The target was a SmpA/OmlA family protein from Algoriphagus.

Target sequence: MKIRYIVLILVILGVGWFQYDQYQPNRNRENAEKVRLGMTSKEVLHFMGQPDKKSNLFASRVDADTTYQYRAPFASSDGIYISFDKQGRVIHIANE

Starting minibinder: SEEYNQRLIAYSLEKYRQYKDQMSPGDAARYYDILFKMARYLDKIEELHASAPPDDPAARAAIAGYERMILSLGEKLAAIAKKNGVPFDFADVN

Predicted starting complex, target first:
Amino acid sequence: MKIRYIVLILVILGVGWFQYDQYQPNRNRENAEKVRLGMTSKEVLHFMGQPDKKSNLFASRVDADTTYQYRAPFASSDGIYISFDKQGRVIHIANE
Amino acid sequence: SEEYNQRLIAYSLEKYRQYKDQMSPGDAARYYDILFKMARYLDKIEELHASAPPDDPAARAAIAGYERMILSLGEKLAAIAKKNGVPFDFADVN
């Protein structure tokens, strides 16, 4: 009986932590739906906040200058990616 | 291999640059989305090389999985290219 309640408490704490951890990724996906091609980096930061990672690794591979990466929700993509041209305008959005 | 996948992505990008105006707008957009996904998977492979021991079985399995995904996406690019009259031949990647 006591073991059963300990396991239940651990499950409840685990579920609570997971829901807390998923709050920001879910907000990231919702906010990314507001991002449009041609937006400036300032406008993107307004909707999305600071990215988890900024990368230029895609520049030679896909003709993007800078790419902002945000956490995506569990069991979705490996990330939400917003890519800019050399003028700082959104040219590609990968939101799932 | 990673080197082949890099060449496949570069080849595919050059085809996009040369022929995107020849593709339907929807097919050009889909081609670019697939190409971007291939580049994401290659970036994941490079991160694993940098962060994991060379002989880590889990890392090697993940890399092999990403490589298979890149090749599968390349086949989708070839199909889009064929649909739009764009020359695309895997023999030219090497």

None of these binders was made or tested; all structures and effects on binding were computed.

## Mutant 1: Ile9 to Val, Arg17 to Pro

Both edits fell in the binder's first helix, where Ile9 grazed target Arg61 and Arg17 formed a salt bridge with target Asp63. With Val and Pro in their places, the complex was predicted to form less readily. No reliable binding pose emerged. Proline was the likelier culprit, since it lacks arginine's charge and disrupts helices.

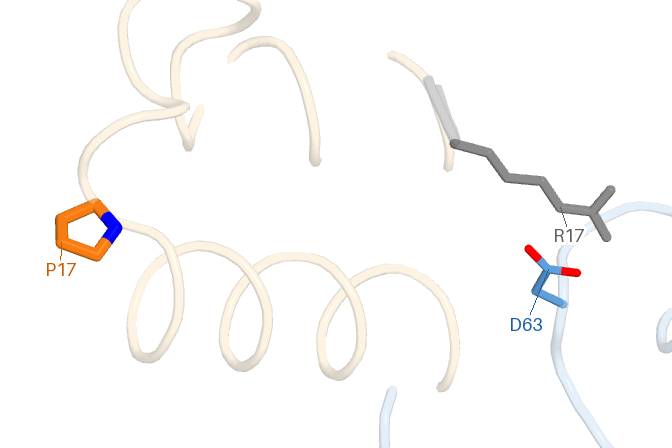
Arg17 to Pro overlaid on the baseline pose near target Asp63, with the old side chain gray, the new one orange and target residues blue. Throughout, dashed lines are the polar contacts of just the one model drawn; some don't hold up in repeat predictions, and the text doesn't count them.

## Mutant 2: Ile9 to Asp, Lys44 to Arg

Binder Ile9, beside target Arg61, became Asp, while Lys44 in helix 2, which packed and paired with target Asp78, became Arg. Predicted affinity stayed about the same. Asp9 still only brushed Arg61. Arg44 kept the salt bridge and hydrogen-bonded to target Tyr81, but lost packing, there and between binder Leu13 and target Asp63, may have offset that gain. Neither edit was kept.

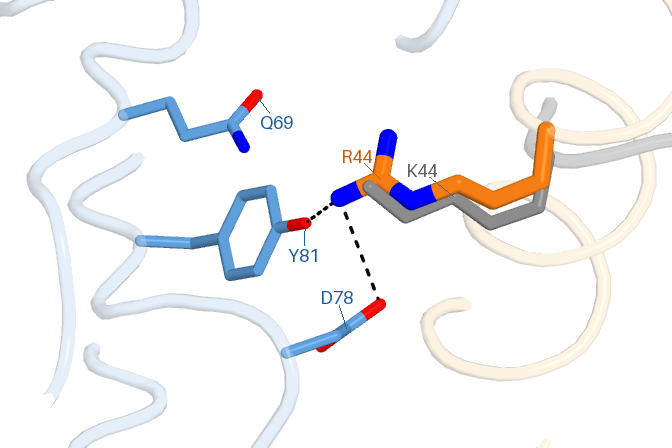
Lys44 to Arg, with target Gln69, Asp78 and Tyr81.

## Mutant 3: Ile9 to Val

Binder Ile9, at the fringe of target Arg61, was shortened to Val on its own. For this edit, modelled binding stayed about where it was. Val9 settled against Arg61, while binder Leu13 lost contact with target Asp63. One branched hydrophobic residue seemed to serve as well as the other, and the baseline stood.

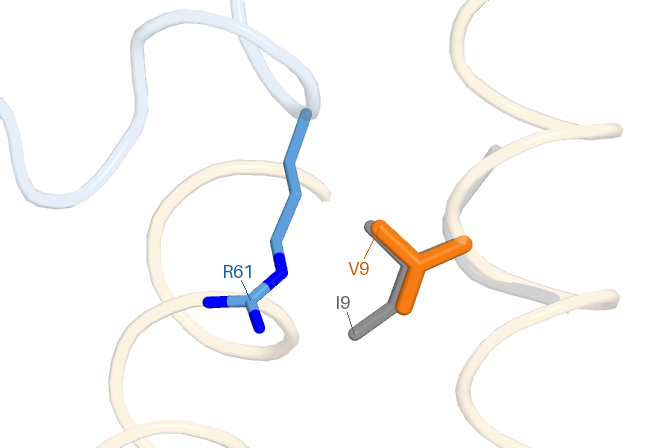
Ile9 to Val, with target Arg61.

## Mutant 4: Arg17 to Pro

Pro alone replaced binder Arg17, the partner of target Asp63. The edit compromised predicted affinity, leaving no dependable pose. It was therefore enough to account for mutant 1, probably through the lost salt bridge, a distorted helix or both.

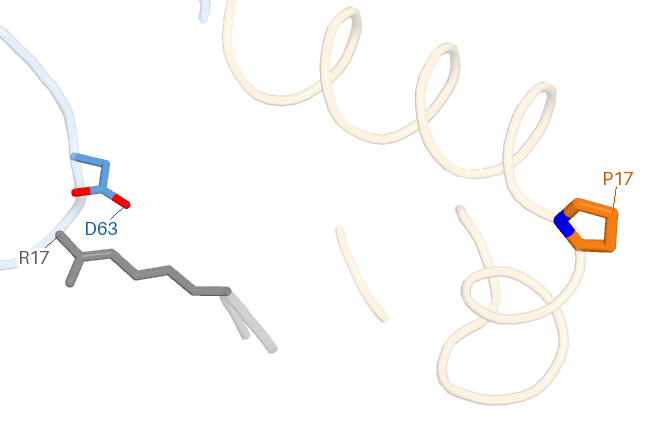
Arg17 to Pro overlaid on the baseline pose, with target Asp63.

## Mutant 5: Asp43 to Glu

Binder Asp43 in helix 2, salt-bridged to target Lys53, was lengthened to Glu. Predicted binding was greatly improved. Glu43 kept the bridge and also packed against target Phe58, suggesting that the extra methylene reached the ring without sacrificing the charge pair. The gain came even though binder Leu13 lost contact with target Arg61 and Val62, and binder Ala39 with Arg61. This mutant became the baseline.

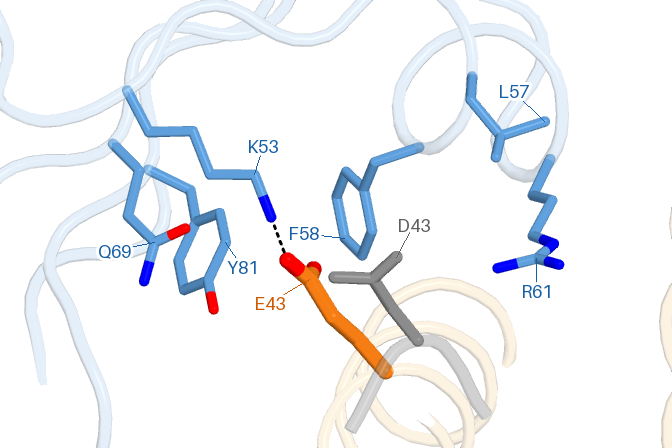
Asp43 to Glu, with target Lys53, Leu57, Phe58, Arg61, Gln69 and Tyr81.

## Mutant 6: Ile9 to Val, Phe36 to Tyr

Binder Ile9, grazing target Arg61, became Val. Phe36 in helix 2, nestled among target Phe58, Val62, Tyr81, His92 and Ala94, became Tyr. Upon these edits, the modelled complex formed more readily.

Tyr36 kept those neighbours and added packing and a hydrogen bond with target Ser83. Binder Val9 and Leu13 rested on target Arg61, and binder Arg40 on target Asp78. Meanwhile, binder Asp33 lost its hydrogen bond to target His92, and Glu43 its contact with Phe58. The new hydroxyl plausibly helped, since Val9 had earlier been neutral, but Tyr36 was never tried alone. Both edits entered the baseline.

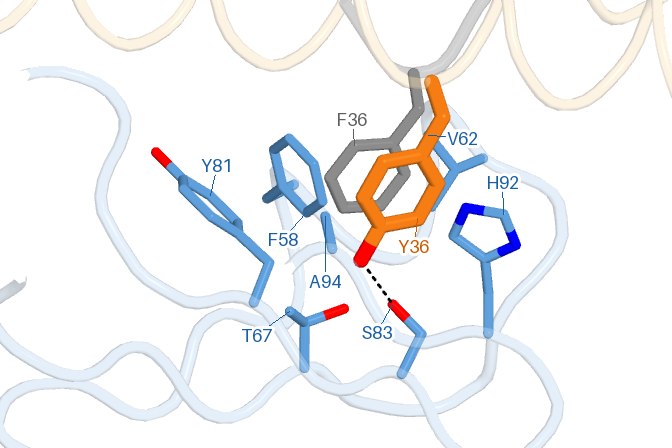
Phe36 to Tyr, with target Phe58, Val62, Tyr81, Ser83, His92 and Ala94.

## Mutant 7: Val9 to Phe

Binder Val9, lying against target Arg61, became Phe. Predicted affinity went down sharply, and the binder could not be placed with confidence. Because Ile, Val and Asp had all been tolerated here, the ring was probably too bulky.

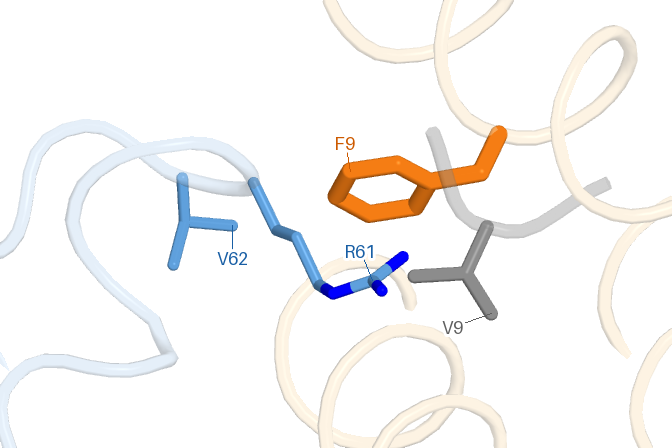
Val9 to Phe, with target Arg61 and Val62.

## Mutant 8: Tyr36 to Phe, Ala39 to Ser

Binder Tyr36, hydrogen-bonded to target Ser83, reverted to Phe. Ala39, a helical turn away and touching target Phe58, became Ser. When it came to this pair, computed binding got much worse. Phe36 lost Ser83, Ser39 touched target Phe58 and Arg61, and binder Arg40 stopped packing against target Asp78. Removing a satisfied hydroxyl or adding one beside a hydrophobic ring could each have been costly.

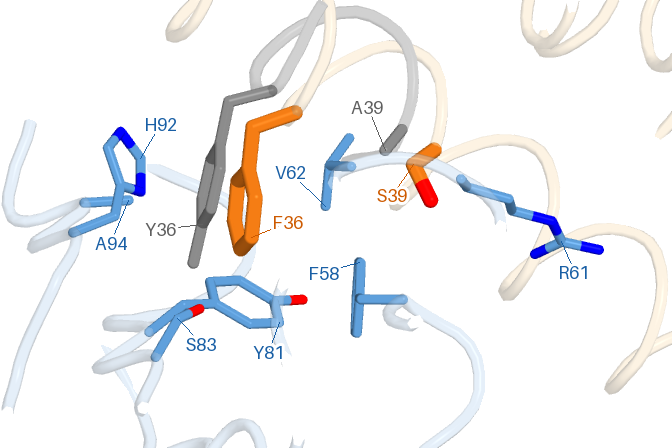
Tyr36 to Phe and Ala39 to Ser, with target Phe58, Arg61, Val62, Tyr81, Ser83 and His92.

## Mutant 9: Tyr32 to Leu, Leu42 to Phe

In the binder's helix 2, Tyr32 lay against target Val62 and His92 and hydrogen-bonded to the Val62 backbone, while Leu42 touched target Arg61. Changing them to Leu and Phe severely compromised predicted affinity. Leu32 retained only His92, Phe42 stayed on Arg61, and binder Leu13 and Arg17 lost packing with target Asp63. Losing the backbone hydrogen bond may have mattered, though neither edit was isolated.

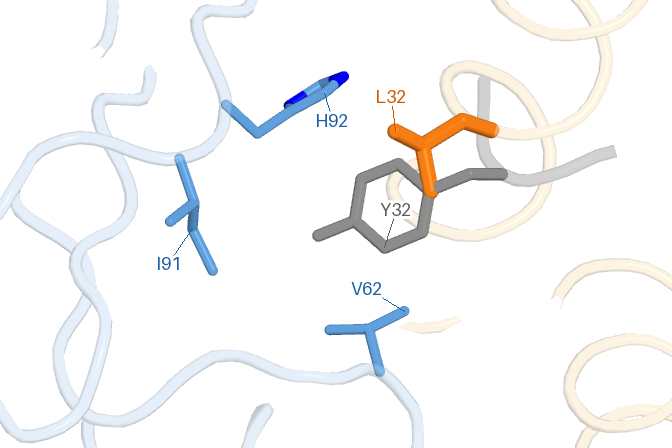
Tyr32 to Leu, with target Val62, Ile91 and His92.

## Mutant 10: Ala39 to Tyr

Binder Ala39, whose methyl group met target Phe58, became Tyr. Modelled binding was heavily impaired, with no trustworthy pose. The helix probably ran too close to the target here to admit a ring.

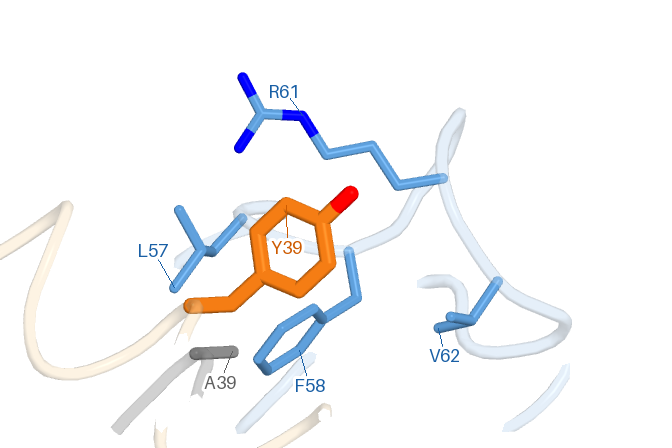
Ala39 to Tyr, with target Leu57, Phe58, Arg61 and Val62.

## Mutant 11: Lys44 to Thr

Binder Lys44, which in this baseline lay against target Asp78, became Thr. Upon this edit, the complex was predicted to form far less readily, and its arrangement was uncertain. Arg had been tolerated earlier, so the position seemed to need a long, positive side chain near the acid.

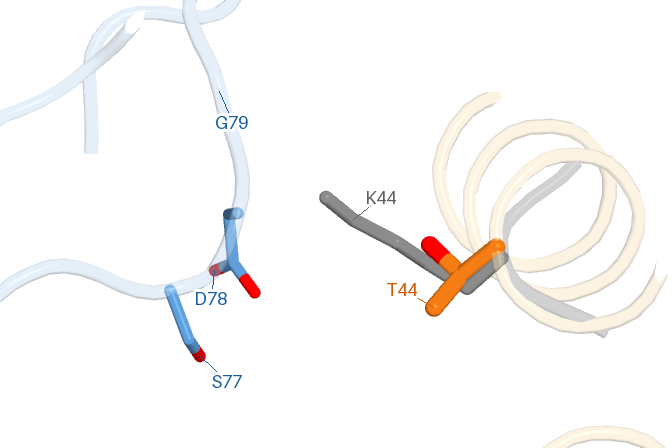
Lys44 to Thr overlaid on the baseline pose, with target Ser77, Asp78 and Gly79.

## Mutant 12: Leu13 to Ser, Tyr36 to Asp

Binder Leu13 in helix 1, touching target Arg61 and Asp63, became Ser. Tyr36, seated in the patch around target Phe58 and Tyr81, became Asp. Predicted affinity fell steeply, and no convincing pose remained. Both edits removed nonpolar surface, and Asp would have brought charge into a largely hydrophobic site, so either could have been responsible.

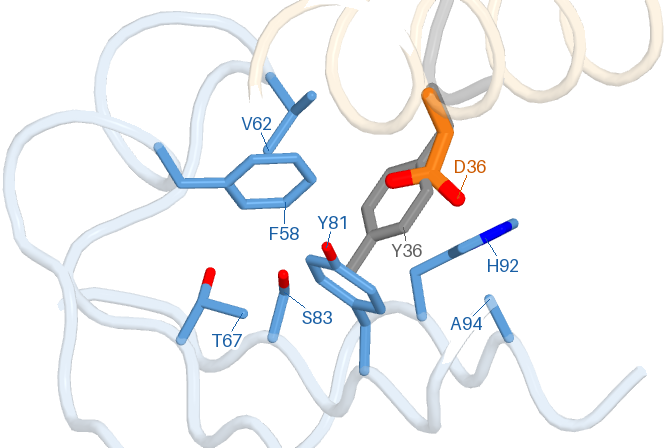
Tyr36 to Asp overlaid on the baseline pose, with target Phe58, Val62, Tyr81, Ser83 and His92.

## Mutant 13: Arg17 to Trp

Binder Arg17, packed against and salt-bridged to target Asp63, became Trp. Here, modelled binding got much worse, without a reliable pose. The large, neutral ring presumably could not replace the charge pair.

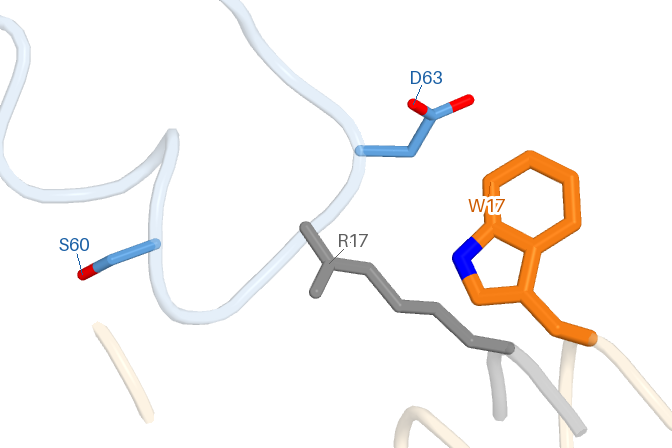
Arg17 to Trp, with target Ser60 and Asp63.

## Mutant 14: Tyr32 to Glu, Leu42 to Tyr

Binder Tyr32, which held target Val62 and His92, became Glu, and Leu42, on target Arg61, became Tyr. The edits greatly weakened predicted affinity. Glu32 kept only His92, Tyr42 remained on Arg61, and binder Tyr36 lost its contact with target Tyr81 and its hydrogen bond to target Ser83. As in mutant 9, losing Tyr32 was a plausible cause but could not be separated from adding a ring at 42.

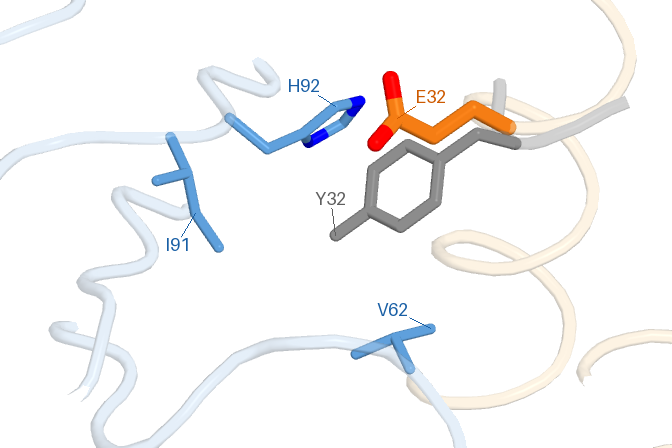
Tyr32 to Glu, with target Val62, Ile91 and His92.

## Mutant 15: Arg17 to Phe

Phe replaced binder Arg17 opposite target Asp63. Computed binding was strongly impaired, and the pose was unresolved. Pro, Trp and Phe differ in shape but all lack positive charge, which pointed to the salt bridge as the shared loss.

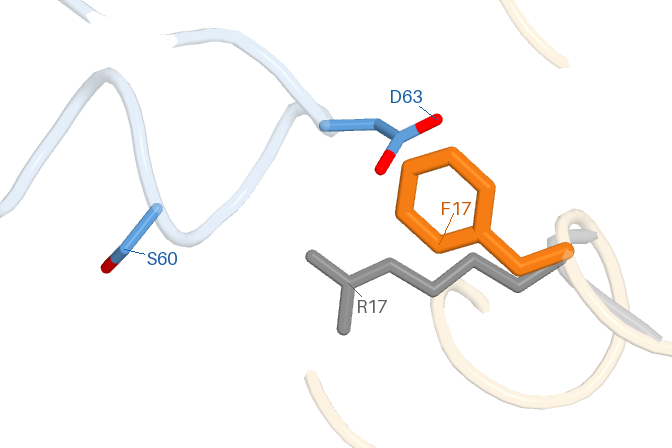
Arg17 to Phe overlaid on the baseline pose, with target Ser60 and Asp63.

## Mutant 16: Ala39 to Gln

Binder Ala39, against target Phe58, became Gln. With this edit, the modelled complex formed far less readily and had no well-defined pose. Taken with Tyr and, less directly, Ser, this suggested a site suited to something both small and nonpolar.

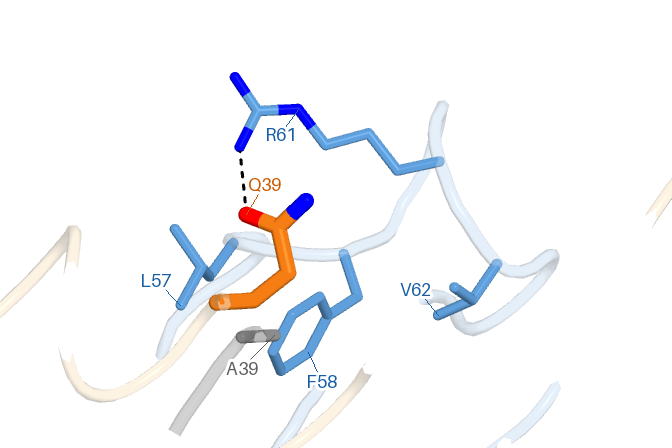
Ala39 to Gln, with target Leu57, Phe58, Arg61 and Val62.

## Mutant 17: Glu47 to Gln, Gly65 to Lys

Binder Glu47 in helix 2, just brushing target Gln69, became Gln. Gly65 in helix 3, with no lasting target contact, became Lys. Predicted affinity dropped sharply. Gln47 grazed target Lys53 and Lys65 found no steady partner, so the contacts did not explain the result. Both edits made the binder more positive, which may have been unfavorable.

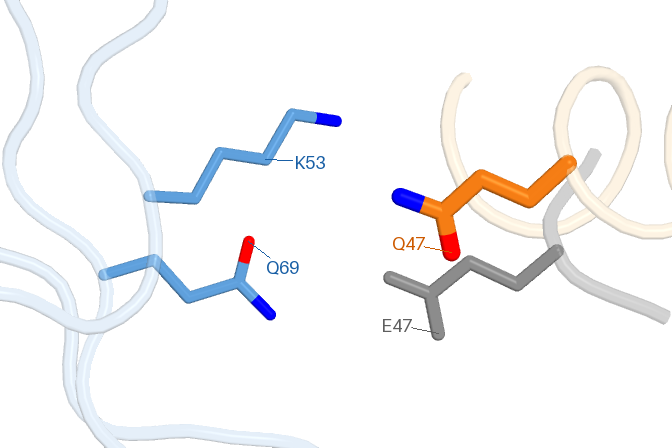
Glu47 to Gln, with target Lys53 and Gln69.

## Mutant 18: Arg40 to Gln

Binder Arg40 in helix 2 lay against target Phe58, Asp78, Tyr81 and Ala94 and formed salt bridges with target Asp78 and Glu96. With Gln there, predicted binding got much worse. Gln40 retained only Phe58 and Tyr81, so the shorter, neutral side chain probably suffered from leaving the acids unpaired.

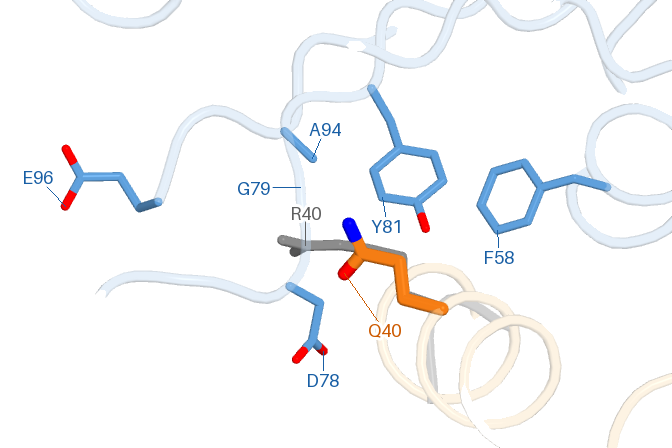
Arg40 to Gln, with target Phe58, Asp78, Tyr81, Ala94 and Glu96.

## The design and its interface

Mutant 6 was the best overall. Carrying Ile9 to Val, Phe36 to Tyr and Asp43 to Glu, it had a confidently modelled interface and was predicted to bind far better than the starting design.

Final sequence: SEEYNQRLVAYSLEKYRQYKDQMSPGDAARYYDILYKMARYLEKIEELHASAPPDDPAARAAIAGYERMILSLGEKLAAIAKKNGVPFDFADVN

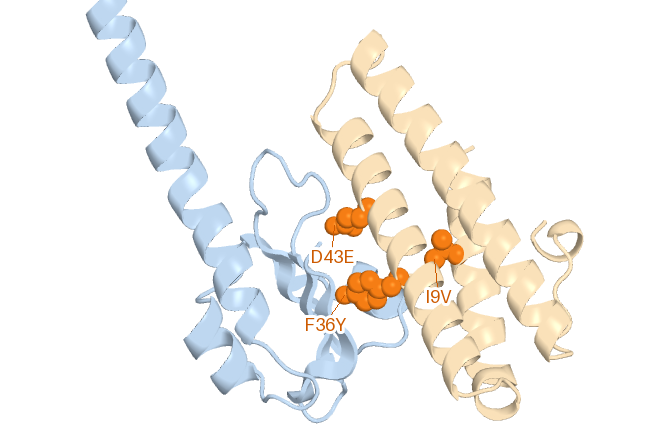
The final complex, with the target pale blue, the binder pale orange and side chains that differ from the start as orange spheres.

The predictions favored an interface carried mainly by binder helix 2. Tyrosines suited positions 32 and 36, combining ring packing with hydrogen bonds to the target's Val62 backbone and Ser83, respectively. Around them, long side chains matched the target's charges: binder Arg17 with target Asp63, Arg40 with Asp78 and Glu96, Lys or Arg at 44 with Asp78, and Glu rather than Asp at 43 with Lys53. Binder Glu46 paired with target Arg61 but was never varied.

The favored nonpolar residues were modest in size: Ala39 against target Phe58, and Val9, Leu13 and Leu42 around target Arg61, although the leucines, like Tyr32, were changed only in paired edits. The predictions argued against a ring at 9, enlarging Ala39, and removing the positive charge at 17, 40 or 44. Less certainly, they disfavored acids at 32 or 36 and aromatics at 42.